User: The target is a DUF218 domain-containing protein from Stappiaceae, or possibly one domain of it, and the binder is a 72-residue minibinder.

Target: MQSRKHPQRPADAIVLLGAAVWTGGRPSPTLLRRIEHAAALYHAGAAPIIVGCGGLGNHPPAEAEVMKRELIALGVPQSAIRTEPRSRNTLENAVFSARILRREKLENTLIVSDRYHLPRAVLCFQTLGFSATGSGPGRSVSNTPLNRWLYACLRETVAYPLYLVKLRAIRKRSGI

Starting binder: MIILSEKELRKYLKEEFRPILERAGLGEKTLKKVVDIIMKVILLFPEEIRYNLAKFFARMFIDRMEEYLEEQ

The predicted pose of the binder on its target:
Amino acid sequence: MQSRKHPQRPADAIVLLGAAVWTGGRPSPTLLRRIEHAAALYHAGAAPIIVGCGGLGNHPPAEAEVMKRELIALGVPQSAIRTEPRSRNTLENAVFSARILRREKLENTLIVSDRYHLPRAVLCFQTLGFSATGSGPGRSVSNTPLNRWLYACLRETVAYPLYLVKLRAIRKRSGI
Amino acid sequence: MIILSEKELRKYLKEEFRPILERAGLGEKTLKKVVDIIMKVILLFPEEIRYNLAKFFARMFIDRMEEYLEEQ
Repeated sequence: MQSRKHPQRPADAIVLLGAAVWTGGRPSPTLLRRIEHAAALYHAGAAPIIVGCGGLGNHPPAEAEVMKRELIALGVPQSAIRTEPRSRNTLENAVFSARILRREKLENTLIVSDRYHLPRAVLCFQTLGFSATGSGPGRSVSNTPLNRWLYACLRETVAYPLYLVKLRAIRKRSGI
Repeated sequence: MIILSEKELRKYLKEEFRPILERAGLGEKTLKKVVDIIMKVILLFPEEIRYNLAKFFARMFIDRMEEYLEEQ
């Protein structure tokens, strides 16, 4: 994924989507790769703010809390980090982080997740009125087996139109 | 507006998916399973949009599989 070319223009915020937290509050390899990717984008000047999204999964603490800890360890100043620690799925990532983004008037967003997930994640943020593009670690970094990639592709393919329906209902109720 | 039968939609999806699955080393059994799963979702929607959904699903699935194959 990562082009050696600079982004066309900086985003207002990087929105980092969560993945599993393992026993002991350790980020899963998937979560760690996403965190490292977001930190690299921040240090490259892609955006001045990182919003870390993700609540409690199978193991405490919330994904967003792990993100903040690890981003600080990677040199991202605490003042540049916002956390959204309640979301449990992609739709909630977008809805709950939107409150932070709107309050701080951050319109242009760069969504960080695994690449196979980006179309659905970006759709959620775009539907809520944000300018959104996606970025994620390359597959050589993620090292995902073919059978798991196939499953992920199927999941994302079938989830996408169902999310279109859900997002239209949310837009109607919120007046967007 | 193009309205295809279930049989025609399955044929369309098989023709779209076969090349990318073959490039990944996956055979007709996997192709059938993928198409069956996607058709179950398509059939939840009004008949009038099913062909457009099938085209969209094909692009989504192929693009995600292409990302896997390009990183080898």

Which site is involved?

Model: It is a largely helical, hydrophobic surface running from about target L146 to V165, with R115, Y116, P119 and a few loop residues nearby. Every structure and binding outcome here comes from computation rather than experiment.

User: What happens with L21→A in the binder's first helix plus R64→E in its third?

Model: The starting design, our reference for now, has no reliable pose, so neither old residue has known partners. The pair is predicted to diminish binding. The mutant's position is also uncertain, and neither swap can be singled out.

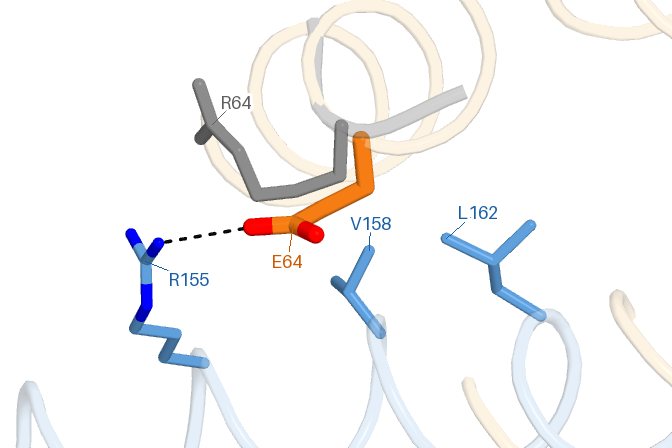
R64→E near target R155, V158 and L162, with the old binder overlaid on the new pose; the old side chain is gray, the new one orange and target residues blue. In every panel, a dashed line is a polar contact in that particular model; some don't hold up in repeat predictions, and the text doesn't count them.

User: And F61→Y, in the third helix?

Model: F61 has no dependable contacts to compare, and the swap is predicted to be deleterious. The added hydroxyl could be costly to bury, but without a settled pose that is speculation.

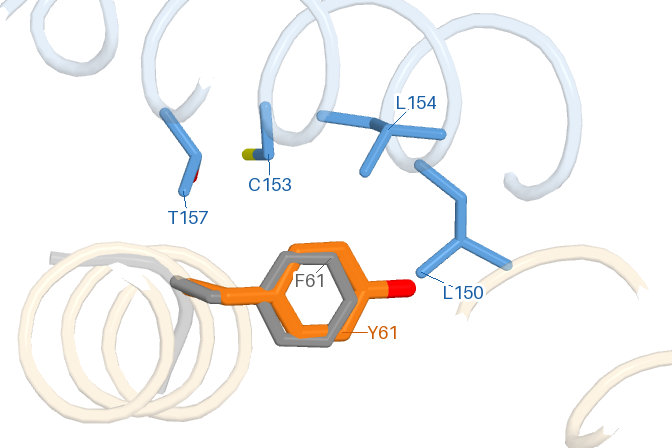
F61→Y with target L150, C153, L154 and T157.

User: How about Y68→Q together with E71→A?

Model: Both lie late in the third helix, with unknown partners. This is a predicted loss. It removes an aromatic ring and a charge at once, and the still uncertain pose cannot show which matters.

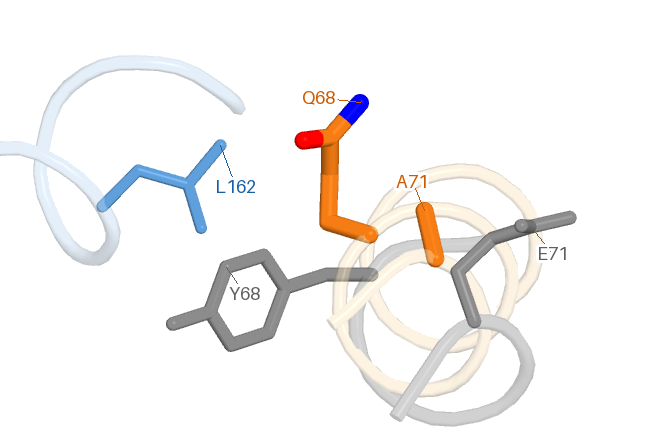
Y68→Q and E71→A near target L162, with the old binder overlaid on the new pose.

User: What does D63→N do in that helix?

Model: D63 cannot be placed against the target, and replacing it is predicted to be neutral. The amide keeps the shape while dropping the charge, and the binder remains unsettled.

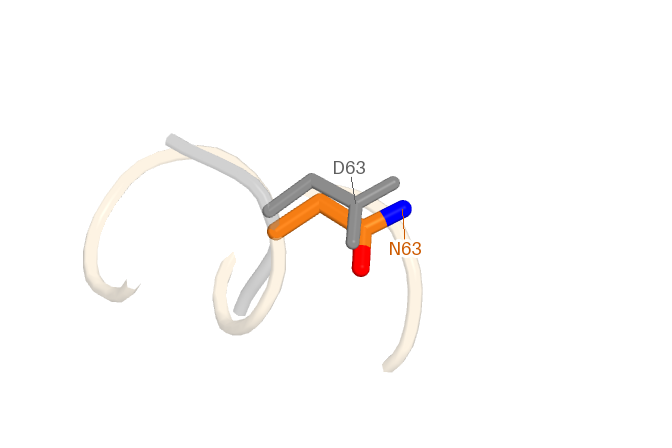
D63→N, with no target residue close enough to draw.

User: And E71→V alone?

Model: E71 has no established partner. Affinity is expected to stay about the same. V71 makes no consistent contact with the target, which may be why.

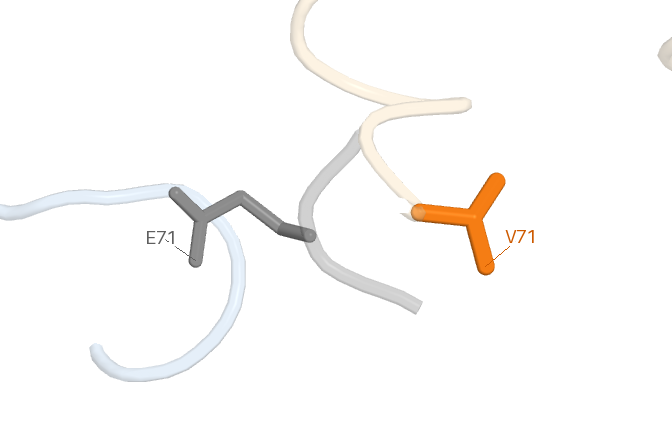
E71→V, with the old binder overlaid on the new pose and no target residue close enough to draw.

User: What about F56→V with Y68→D?

Model: Neither of these third-helix rings has known contacts at this stage. Replacing both is expected to reduce affinity. Lost hydrophobic surface is a possible cause, though no trustworthy pose emerges to support it.

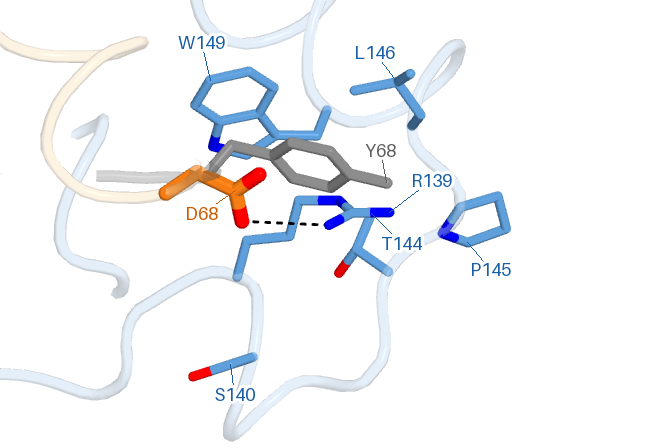
Y68→D with target R139, S140, T144, P145, L146 and W149.

User: And Y68→K by itself?

Model: Y68's partners are still undefined, and this mutant is a predicted loss. Its pose is unresolved too. Every mutant so far that makes position 68 polar or charged fares poorly, hinting that the ring is useful, although only this one isolates the position.

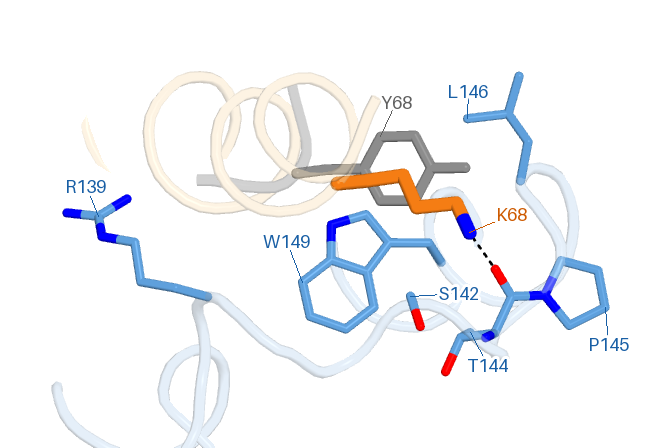
Y68→K with target R139, S142, T144, P145, L146 and W149.

User: What comes of F57→M?

Model: F57, in the third helix, likewise has no reliable contacts. The swap is predicted to boost binding greatly, and this mutant becomes the reference. The binder now has a defined pose, with M57 against target T157, V158 and P161. A flexible, unbranched side chain probably fits there more easily than a rigid ring.

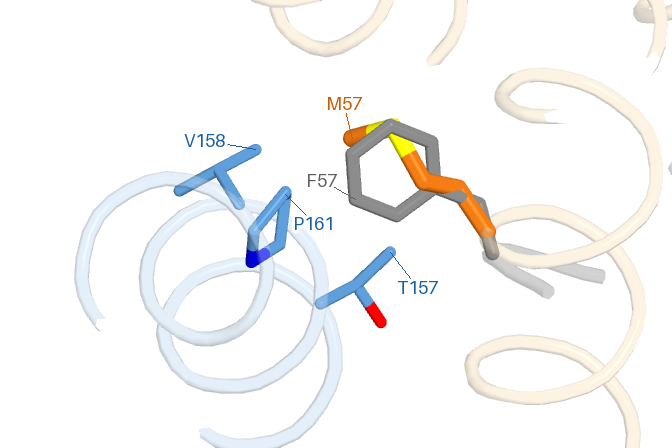
F57→M with target T157, V158 and P161.

User: On that background, what about R64→L plus E71→M?

Model: Binder R64 rests on target Y116 and C153, with a backbone hydrogen bond to W149, while binder E71 forms a salt bridge with target R139. The pair is predicted to be beneficial, so both swaps enter the reference. L64 keeps the same contacts, M71 lies against R139 without the bridge, and binder M60 gains target E156 and T157. Leucine may suit the mostly nonpolar surroundings better than arginine, but the credit cannot be divided.

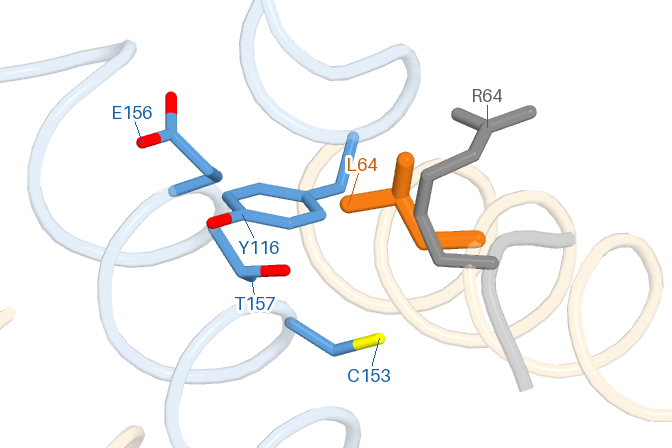
R64→L with target Y116, C153, E156 and T157.

User: And Q72→E, at the binder's tip?

Model: Q72 only grazes target R139. No real change in binding is predicted. E72 finds no lasting partner, perhaps because the chain end is too mobile to hold a salt bridge.

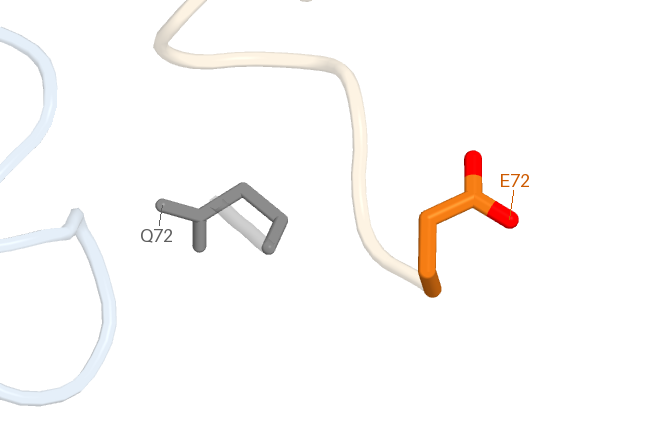
Q72→E, with the old binder overlaid on the new pose and no target residue close enough to draw.

User: How does M60→F fare?

Model: M60, in the third helix, touches target E156, T157 and Y160. Phenylalanine is expected to enhance affinity and is carried into the reference. It keeps all three partners and reaches target P119, suggesting that the ring fills spare room. Binder I38 also picks up target T157, and binder M71 shifts from target R139 to V141.

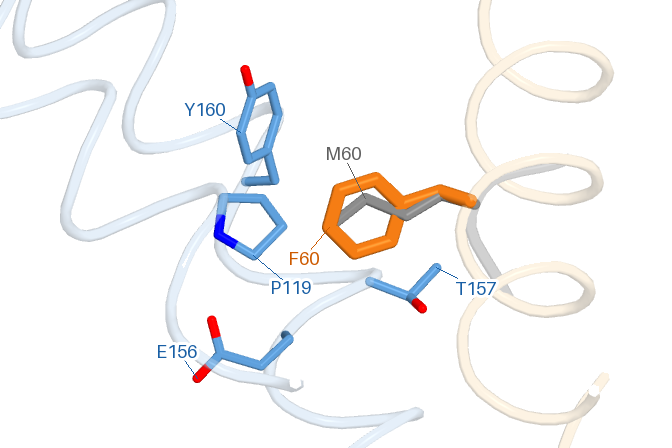
M60→F with target P119, E156, T157 and Y160.

User: What about I37→M, in the second helix?

Model: I37 leans on target L154, and the swap is predicted to be neutral. M37 touches the same leucine, so either hydrophobic side chain seems adequate. The reference keeps isoleucine.

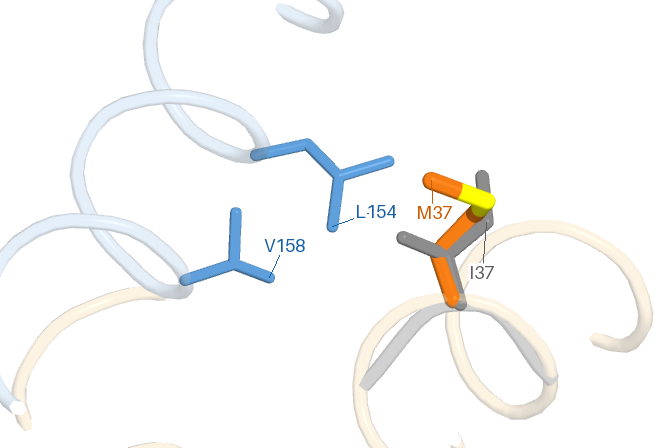
I37→M with target L154 and V158.

User: And Y68→F?

Model: Y68 sits against target L146 and W149 and hydrogen-bonds to the L146 backbone. Affinity is expected to hold steady, so tyrosine stays. F68 loses the hydrogen bond but keeps both neighbors and adds target P145. The ring appears to matter more than the hydroxyl, consistent with the earlier polar replacements.

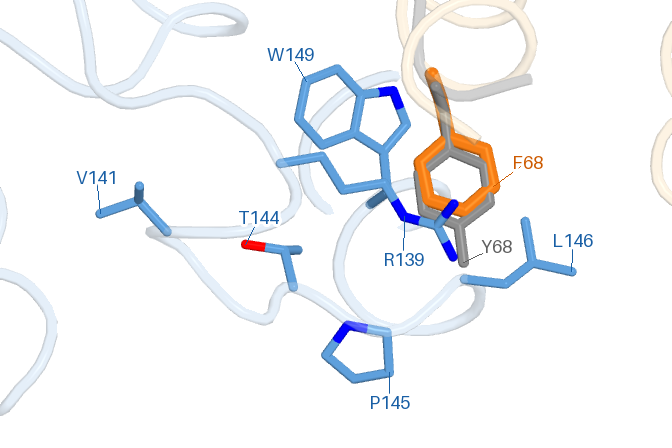
Y68→F with target R139, V141, T144, P145, L146 and W149.

User: What does F45→N do?

Model: F45, in the loop after the second helix, covers target P161, L162 and V165. The swap is predicted to be neutral and is not kept. N45 makes no steady contact, and binder I38, V41 and M57 each lose a partner, while binder F56 gains target P161. The contacts do not readily explain why this costs so little.

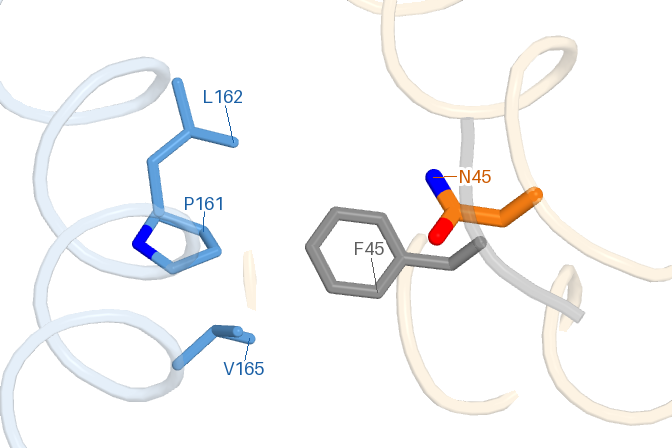
F45→N with target P161, L162 and V165.

User: What if M57→F restores the original residue?

Model: M57 is nestled against target T157, V158 and P161. The reversal is a large predicted loss. F57 touches the same three residues, but binder I38 loses target T157, V41 loses L162, and F45 loses P161. The ring may prop the neighboring parts of the binder away from the target, which agrees with the forward swap.

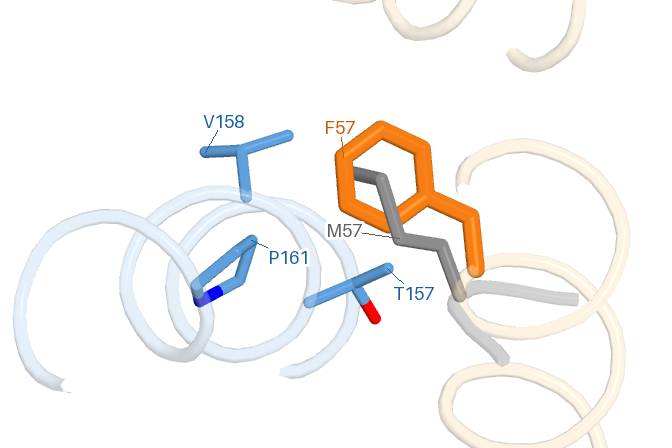
M57→F with target T157, V158 and P161.

User: And M71→K?

Model: M71 contacts target R115 and V141. Lysine is predicted to leave binding about unchanged, and the reference stands. K71 brings a positive charge close to R115, yet apparently the end of the helix is exposed enough to tolerate it.

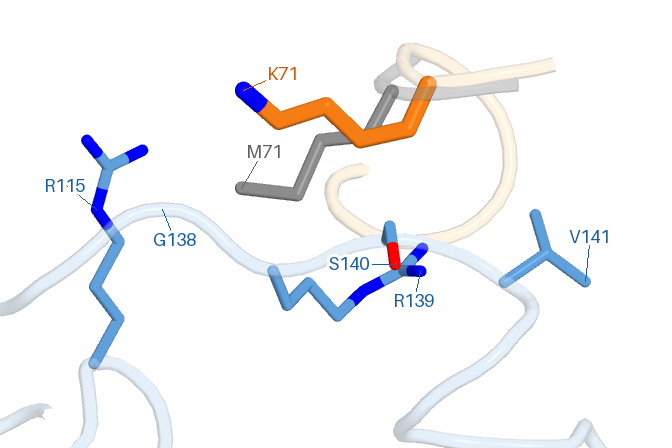
M71→K with target R115, G138, R139, S140 and V141.

User: How about I38→Y with V41→A?

Model: Both are in the second helix, where I38 meets target L154 and T157, and V41 meets target V158 and L162. Together they are predicted to diminish binding sharply. Y38 keeps its partners and adds a hydrogen bond to T157, but A41 loses L162. Binder F45 also loses target P161 and V165, and M57 loses P161, despite a few new contacts elsewhere. Crowding by tyrosine, a gap left by alanine, or both could be responsible.

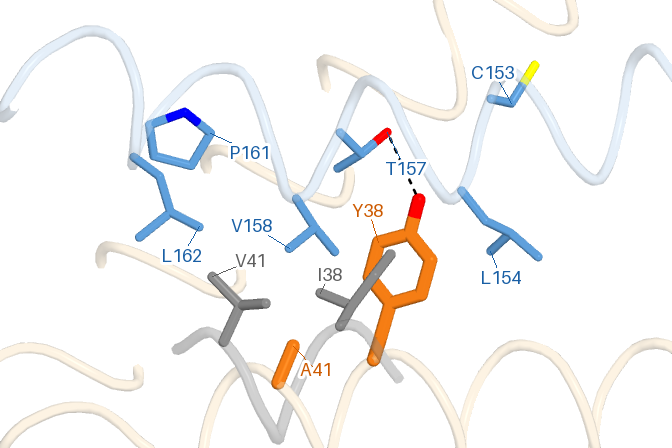
I38→Y and V41→A with target C153, L154, T157, V158, P161 and L162.

User: Which design comes out best overall?

Model: The one carrying F57→M, M60→F, R64→L and E71→M. It has a confidently modelled interface and is predicted to bind far better than the start.

Its sequence is: MIILSEKELRKYLKEEFRPILERAGLGEKTLKKVVDIIMKVILLFPEEIRYNLAKFMARFFIDLMEEYLEMQ

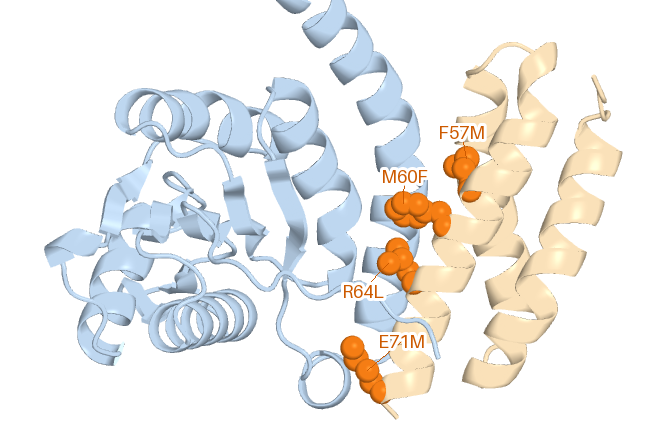
The whole final complex, with the target pale blue, the binder pale orange and side chains that differ from the start as orange spheres.

User: So what does this target want from a binder?

Model: The predictions favor a close-fitting hydrophobic face built on the binder's third helix and flanked by its second. The clearest preferences are flexible methionine at binder 57, against target T157, V158 and P161, and phenylalanine at 60, reaching target P119 and Y160. Binder 68 seems to need an aromatic ring beside target L146 and W149, with the hydroxyl optional.

Binder L64 sits on target Y116 and C153, though its benefit is seen only alongside M71. Binder F61 covers target L150, C153, L154 and T157, and I38 and V41 extend the aliphatic packing from L154 to L162. Binder positions 37, 45, 71 and 72 tolerate the alternatives tried.

The predictions argue most strongly against phenylalanine at 57 and against combining tyrosine at 38 with alanine at 41. Tyrosine at 61 and polar or charged residues at 68 also look unfavorable, on weaker evidence from uncertain poses. Overall, they favor nonpolar side chains of the right shape over added bulk or extra polar bonds.